Reading the interface of a minibinder for a bacterial DUF4426 protein

The surface this binder covers on its target, a bacterial DUF4426 domain-containing protein, combines a stretch of β-strands, a neighboring helix and several loops. The binder is a 68-residue helical protein that docks mainly through its first two helices and the loop between them. Every structure and binding effect here is a computed prediction, with no measurement behind it.

Target sequence: MKNLKNTLIWASAFFFLTLGAVSQAGSINKTSKEYADHIVYYNAFPTDSLPSQMTKQYGLKRSKNYAMINISVMEKGAGVPTGVKSQVTGQLKNLMGQSRALEFREIKEGQAVYYIAQIGVQSKEVVNFSIDIIPEGSKEKYEIKFSKKF

Starting binder: DEDEDEEEEVREYRRFLTRVVRSLRASGEYSRAEIAAIAFHLFKLMALAAKDGVAPRVRRFLRRLLAQ

Predicted complex (target, then binder):
């Protein structure tokens, strides 16, 4: 019964491909970290995945070969969501061990404070981010490390 | 046309937030409250850049998306 065996093999191959694609597409590792007095939000996106008005207003180059990294430090327990001015530094290291510095700029409006950086990446490249954050008025340094495949 | 540009902008913001929320849900690592907090945090960053009239529409959509 050739047809039954062929159908089963085809279905299995399709099943694995579907599972693999869903797994990879659904992987956004931790994007926030809680500390005693703060919550740090951190994300990295290919700039061609961002809304065009956003990339225009923030001066980002829309490309699958550029990423935007966003850092925000928020006060815990505030009645109104309150951003915290911070010193934000960091680097991106690829699997070959090549390191490049991230240059963050501050976006502040009212109670909102954001830090964004843009850096070149290669398609399907896995990179490791290492980010240090010193909130204003704190002597404590927060360390954020995460990996992203572009 | 200004109306078509606004509609396209709303559509782009909705698409982006949908991808984010679905990815966070699929990870299995976040509660509903955490997903809402992350998504609204990103929405606020986008709203600072958005043209007038866009943010309220996108906020309304995000509330519906998070309620699912």
């Amino acid at each position: 019964m050739k047809n039954l065996k062929n159908t089963l093999i085809w279905a299995s191959a399709f099943f694995f491909l579907t599972l693999g694609a869903v797994s990879q597409a659904g992987s956004i590792n931790k994007t926030s970290k809680e500390y005693a007095d703060h919550i740090v939000y951190y994300n990295a996106f290919p700039t061609d995945s961002l809304p065009s008005q956003m990339t225009k207003q923030y001066g980002l180059k829309r490309s699958k070969n550029y990423a935007m990294i966003n850092i925000s430090v928020m006060e815990k327990g505030a009645g109104v969501p309150t951003g915290v001015k911070s010193q934000v530094t960091g680097q991106l290291k690829n699997l070959m061990g090549q390191s490049r510095a991230l240059e963050f700029r501050e976006i502040k409006e009212g109670q909102a404070v954001y830090y964004i950086a843009q850096i070149g990446v290669q398609s399907k490249e896995v990179v490791n981010f290492s980010i240090d954050i010193i909130p204003e008025g704190s002597k404590e340094k927060y360390e954020i490390k995460f990996s992203k495949k572009f | 046309d200004e109306d078509e540009d606004e509609e396209e902008e709303v559509r782009e913001y909705r698409r982006f937030l949908t991808r984010v929320v679905r990815s966070l849900r699929a990870s299995g690592e976040y509660s509903r409250a955490e997903i809402a907090a992350i998504a609204f945090h990103l929405f606020k960053l986008m709203a600072l850049a958005a043209k007038d009239g866009v943010a309220p529409r996108v906020r309304r959509f995000l509330r519906r998306l998070l309620a699912q």

Swaps always refer to the binder. Each variant is built on and compared with the template, the best design up to that point.

Q: Is I38T+L45F predicted to bind more strongly than the template?

A: No, about equally, so the template stays. On helix 2, the binder's Thr38 trades isoleucine's packing against target Tyr41 for a hydrogen bond to target Thr31. The binder's Phe45 reaches target Met68 and Ile116 but gives up leucine's contacts with target Tyr58. Gains and losses may cancel.

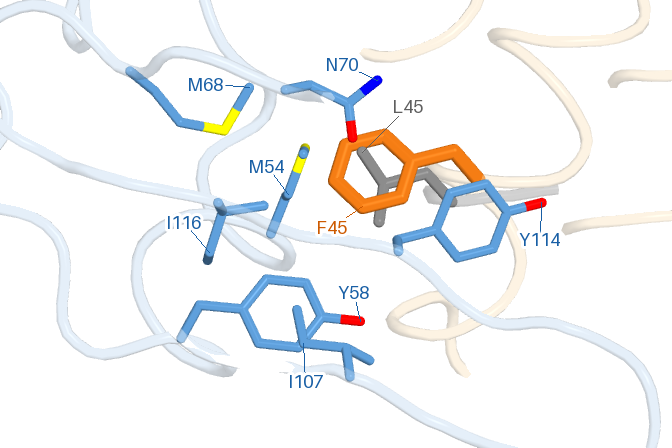
L45F among target Met54, Tyr58, Met68 and Tyr114, with the old side chain gray, the new one orange and target residues blue. Dashes in these pictures mark polar contacts in a single prediction; the text follows the consensus of the predictions, so the two can differ.

Q: Gain, loss or no change in predicted binding from Y13F+Y30F?

A: A large loss, with no reliable docking. In the template, binder Tyr13 on helix 1 rests on target Pro51 and Gln53, while Tyr30 in the binder's loop hydrogen-bonds to the backbone of target Asn29, Lys30 and Thr31. Both swaps remove a hydroxyl, and a purely nonpolar ring may suit that exposed backbone poorly.

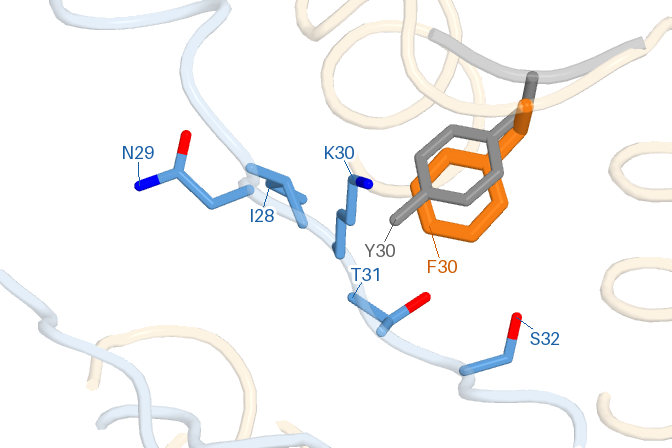
Y30F, overlaid on the template's pose, near target Asn29, Lys30 and Thr31.

Q: Should I worry that E9N+Y30Q+F61H will hurt binding?

A: Yes, binding is predicted to worsen. The binder's Asn9 still meets target Gln53 but lacks glutamate's charge. Its Gln30 keeps only the backbone hydrogen bond to target Asn29. Binder position 61, on helix 3, makes no lasting target contact either way, so any effect there is presumably indirect.

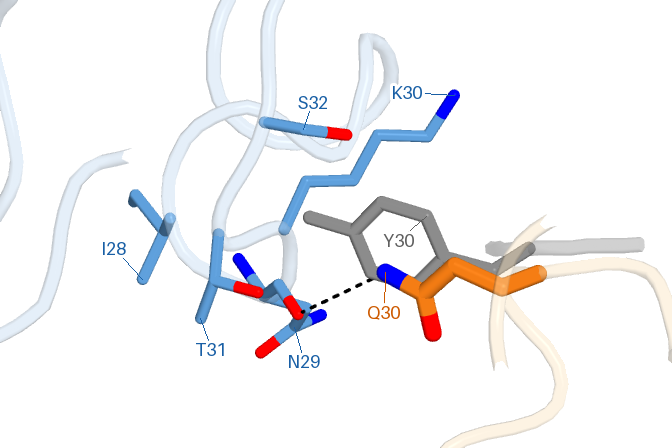
Y30Q beside target Asn29, Lys30 and Thr31.

Q: Is E12N+L45M expected to be a stronger binder than the template?

A: No, far weaker, and the model cannot place it with confidence. The binder's Glu12 normally lies against target Pro51 and hydrogen-bonds to target Ser52, while its Leu45 sits among target Met54, Tyr58, Asn70 and Tyr114. Asparagine is shorter and neutral, and methionine more flexible, so either could loosen the fit.

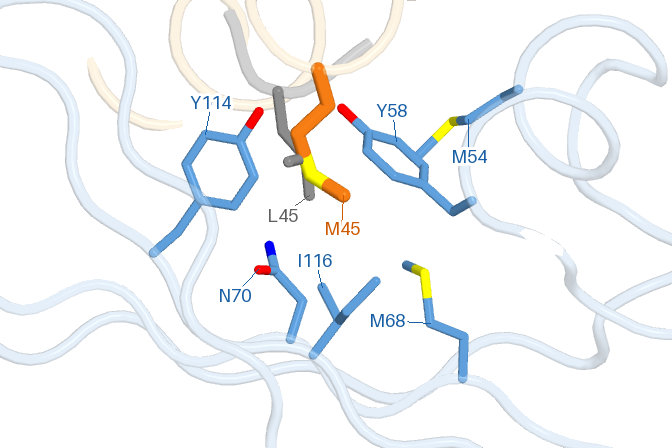
L45M among target Met54, Tyr58, Asn70 and Tyr114.

Q: Does the model predict a gain, a loss or no change from S23E+H41N+L45F?

A: A gain, and this becomes the template. The binder's Phe45 keeps leucine's packing partners and adds target Met68, Ile107 and Ile116, as expected of a larger ring in a hydrophobic pocket. Its Asn41 hydrogen-bonds to target Ser72, where histidine only packed, but loses target Tyr114. Its Glu23 has no stable partner here. Since L45F gave no net gain alongside I38T, the credit belongs to the combination.

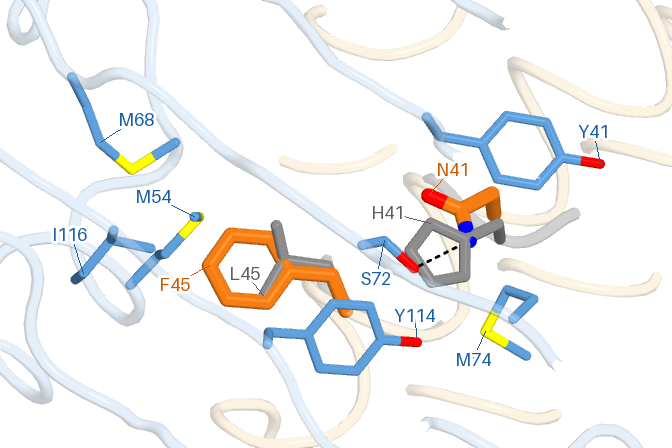
L45F and H41N with target Tyr41, Met68, Ser72, Tyr114 and Ile116.

Q: Is there reason to fear for binding with E9K+M46E+L48V?

A: Yes, predicted binding falls sharply and no dependable complex emerges. E9K reverses a charge beside target Gln53, and M46E puts a charge where methionine touched target Pro51. L48V shortens a side chain that lay across target Glu109, Ala112 and Tyr114. Any of these could be responsible.

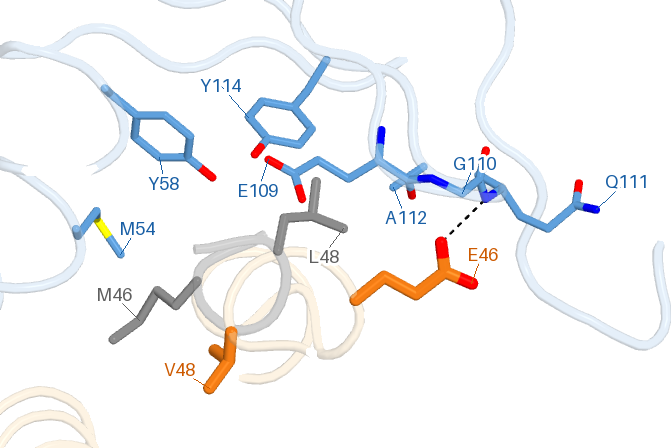
L48V and M46E near target Met54, Glu109, Ala112 and Tyr114.

Q: Does E12F+F16D+G28A outdo the template in predicted binding?

A: No, it is far weaker, with its position on the target unresolved. The binder's Phe16 ordinarily covers target Phe45, Ser49, Leu50 and Pro51, a mostly nonpolar patch where aspartate would probably be costly. E12F also removes the side chain that hydrogen-bonds to target Ser52. Gly28, in the binder's loop, had no regular target contact.

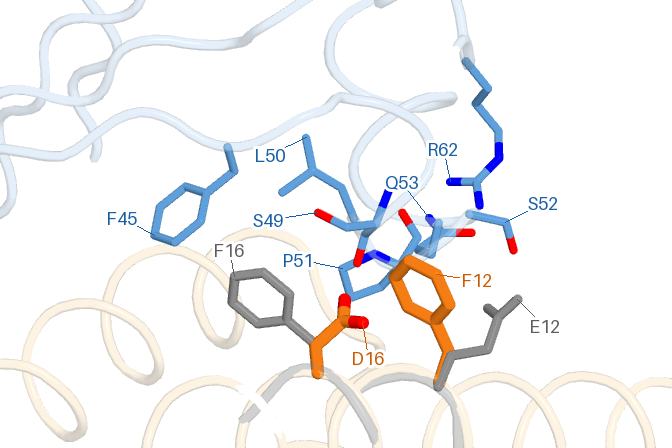
E12F and F16D, overlaid on the template's pose, near target Phe45, Leu50, Pro51 and Ser52.

Q: F16V+F45G: predicted gain, loss or no change?

A: A large loss, again without a trustworthy pose. Both of these binder rings disappear. Valine likely covers too little of target Phe45, Leu50 and Pro51, while glycine offers nothing to the pocket around target Met54 and Tyr114 and may destabilize helix 2.

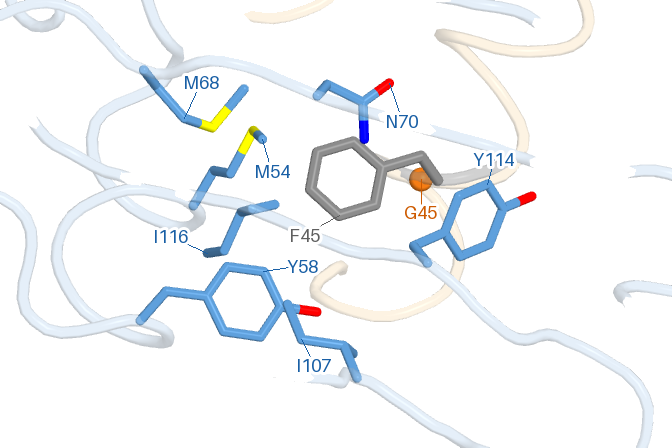
F45G, overlaid on the template's pose, with target Met54, Tyr58, Ile107 and Tyr114.

Q: Might E12S+K44V+K51S spoil binding?

A: No, predicted binding is about unchanged, and the template stays. The binder's Ser12 still touches target Pro51 but loses the hydrogen bonds to target Ser52, suggesting that they are dispensable. Its Val44 meets target Tyr114 instead of Pro81, and its Ser51 only grazes target Gln53. New hydrogen bonds from binder Arg19 and Asn41 may compensate.

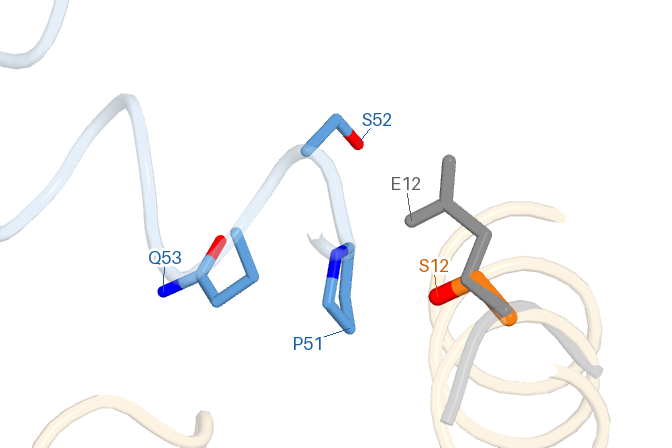
E12S beside target Pro51, Ser52 and Gln53.

Q: Is Y30A+F45I a stronger binder than the template in the model?

A: No, roughly equivalent, and it is not kept. The binder's Ala30 still contacts target Lys30 without bonding to Asn29. Its Ile45 retains target Tyr58, Asn70 and Tyr114 but loses Met54, Met68, Ile107 and Ile116. Neither ring appears essential, though the contacts do not explain why so much lost packing costs so little.

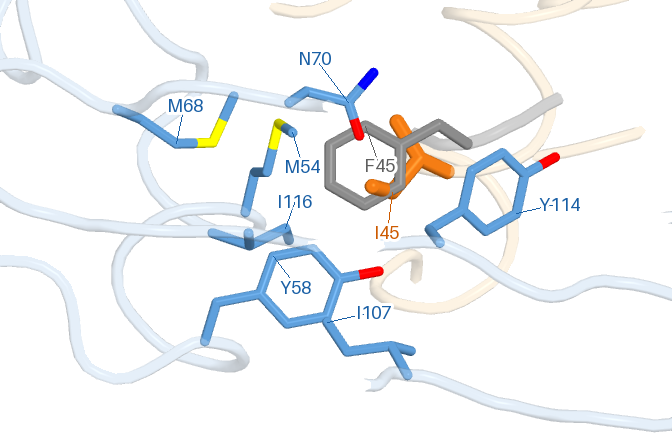
F45I among target Met54, Tyr58, Asn70 and Tyr114.

Q: Is a gain, a loss or no change expected from E29M+F45D+L48F?

A: A large loss. The binder's Asp45 hydrogen-bonds to target Asn70 but abandons most of the pocket, and a charge in such nonpolar surroundings is a likely penalty. Its Phe48 loses target Tyr114. In its loop, Met29 leans on target Asn29, and the backbone hydrogen bond to target Lys30 is gone.

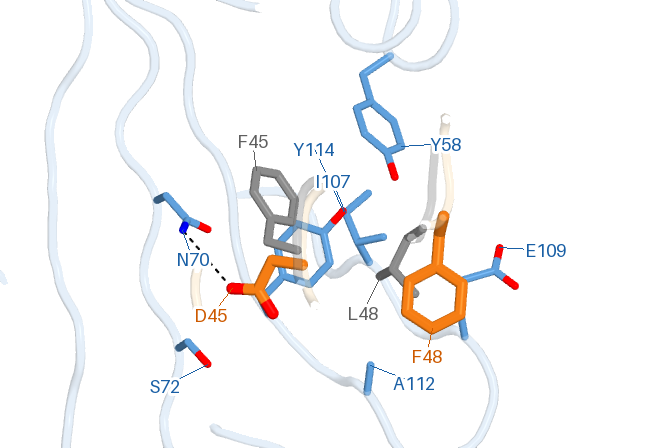
F45D and L48F with target Asn70, Glu109, Ala112 and Tyr114.

Q: Should Y13L+F45Y+K51R make me nervous about binding?

A: Yes, binding is predicted to be much worse, and the docking is uncertain. F45Y adds a hydroxyl that the largely hydrophobic pocket may not accommodate. The other swaps alter binder side chains that rested on target Pro51 and Gln53, so tyrosine cannot be singled out.

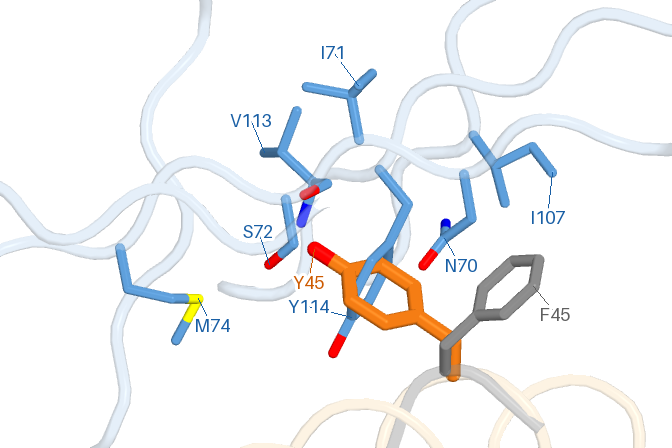
F45Y, overlaid on the template's pose, near target Asn70, Ser72, Ile107 and Tyr114.

Q: Is Y30Q+K44R predicted to bind better than the template?

A: Yes, better, and both swaps are carried forward. The binder's Gln30 keeps tyrosine's hydrogen bond to the backbone of target Asn29 and its packing on target Lys30. Its Arg44 meets target Pro81 just as lysine did. These unchanged contacts leave the gain unexplained. The result does suggest that the earlier loss with Y30Q came from its companion swaps or the different template.

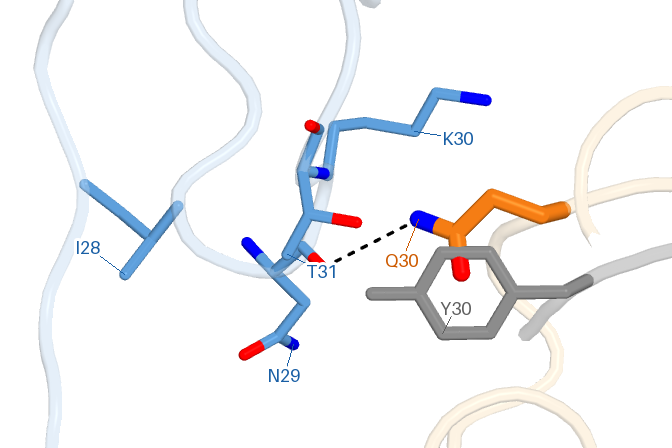
Y30Q next to target Asn29, Lys30 and Thr31.

Q: Gain, loss or no change in modelled binding from E23F+L24M+L48R?

A: A large loss. The binder's Arg48 hydrogen-bonds to target Tyr58 and the backbone of Lys108, but leaves Ala112 and Tyr114. The new bonds may not repay the loss of leucine's nonpolar cover. The binder's Phe23 brushes target Asn29 rather than Lys148, and its Met24, like leucine, hardly reaches target Thr31.

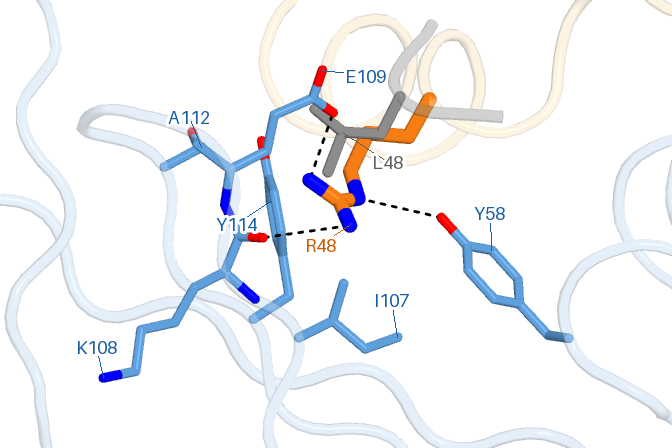
L48R with target Tyr58, Lys108, Glu109, Ala112 and Tyr114.

Q: Is F16P+L42M+F45A a cause for concern?

A: Yes, predicted binding drops steeply, with no convincing placement. Proline removes the ring over target Leu50 and Pro51 and probably distorts the binder's first helix. Alanine would leave the pocket by target Tyr114 mostly empty, while L42M alters a contact with target Phe45.

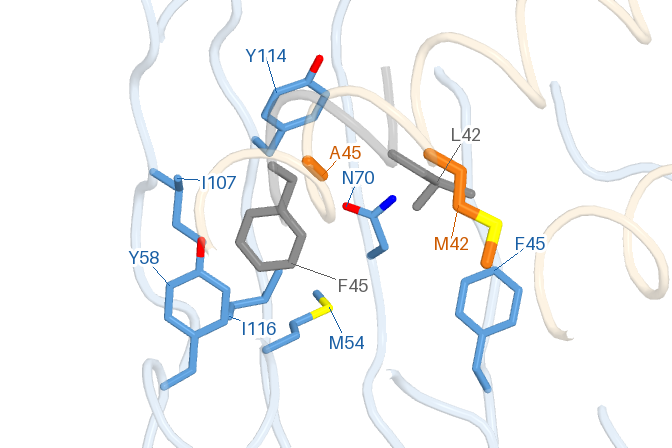
F45A and L42M near target Phe45, Met54, Tyr58 and Tyr114.

Q: Is E9N+L42Y+A50G a stronger predicted binder than the template?

A: No, weaker. The binder's Asn9 gains a hydrogen bond to target Gln53, and its Tyr42 adds target Asn70 while keeping Phe45, but its Met46 loses target Pro51. Binder position 50 still only skims target Gln53. The contacts give no clear cause, although both variants containing E9N score below their templates.

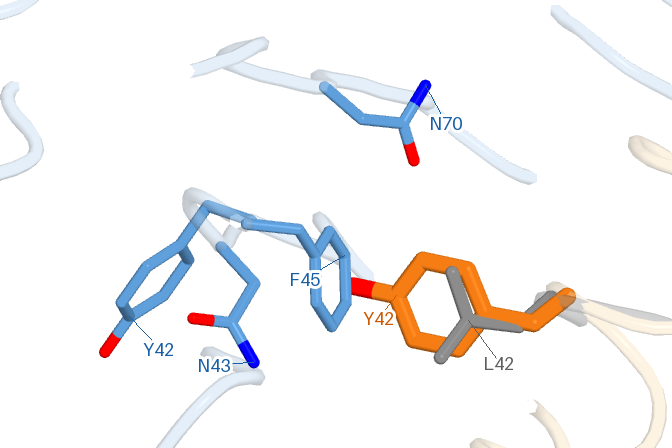
L42Y beside target Asn43, Phe45 and Asn70.

Q: What is predicted for Y13S+A37G+I38T: gain, loss or no change?

A: A gain, making this the new template. The binder's Thr38 hydrogen-bonds to target Thr31 and, this time, keeps its packing on target Tyr41. Binder Leu24 and Gln30 also engage target Thr31. The smaller Ser13 and Gly37 all but release target Pro51 and Tyr41, respectively, which may let the binder settle toward the Thr31 loop. I38T was earlier part of a neutral variant, so any benefit probably depends on context.

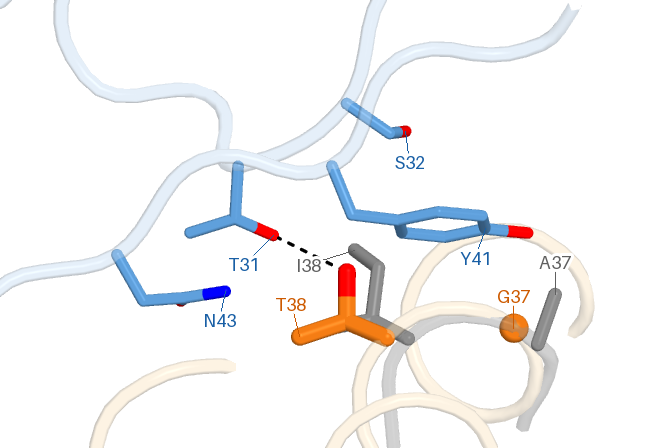
I38T and A37G with target Thr31, Ser32 and Tyr41.

Q: Need I worry about binding with R19Q+A49L?

A: No, the prediction is about level, so the template stands. The binder's Leu49 adds packing on target Met54 but loses the backbone hydrogen bond to target Gln53. Its Gln19 has little of arginine's contact with target Ser49. These small trades seem to balance.

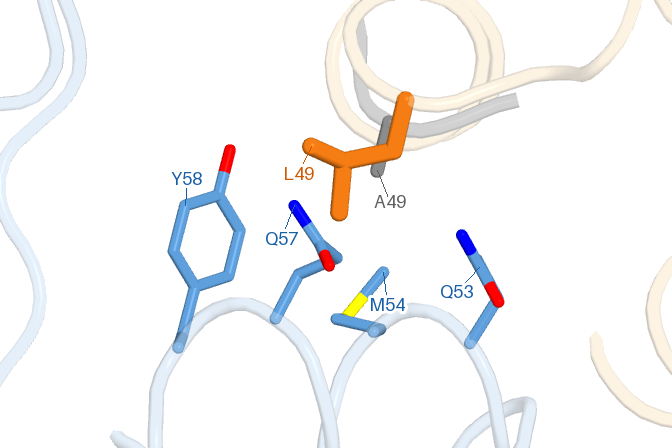
A49L, with the template overlaid on the variant's pose, near target Gln53, Met54, Gln57 and Tyr58.

The best design overall carries Y13S+S23E+Y30Q+A37G+I38T+H41N+K44R+L45F. It is predicted to bind far better than the starting binder, with a confidently modelled interface.

Final binder: DEDEDEEEEVRESRRFLTRVVRELRASGEQSRAEIAGTAFNLFRFMALAAKDGVAPRVRRFLRRLLAQ

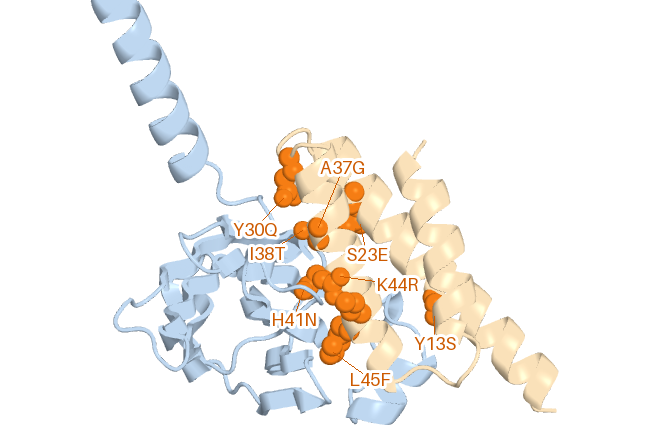
The final complex, with the target pale blue, the binder pale orange and side chains that differ from the start as orange spheres.

The predictions favor a hydrophobic center, though no swap was tested alone. Binder position 45 faces the pocket of target Met54, Tyr58, Met68, Ile107, Tyr114 and Ile116. Phenylalanine fills it most fully, and leucine and isoleucine are workable. The binder's Phe16 and Leu42 cover target Phe45, with Phe16 extending to Leu50 and Pro51, and its Leu48 lies over target Ala112 and Tyr114. Every variant that replaces Phe16, Leu42 or Leu48 fares worse.

Around that center, the predictions favor polar side chains: binder Gln30 and Thr38 for target Thr31, and binder Asn41 for target Ser72. The final model also pairs binder Glu23 and Glu34 with target Lys148 and Lys30, respectively. Glutamate looks safest at binder position 9, while positions 12 and 13 tolerate serine.

The predictions argue against a charge or proline at binder position 16, and against a tiny, charged or hydroxyl-bearing side chain at 45. They also caution against trading nonpolar packing for extra hydrogen bonds at 45 or 48.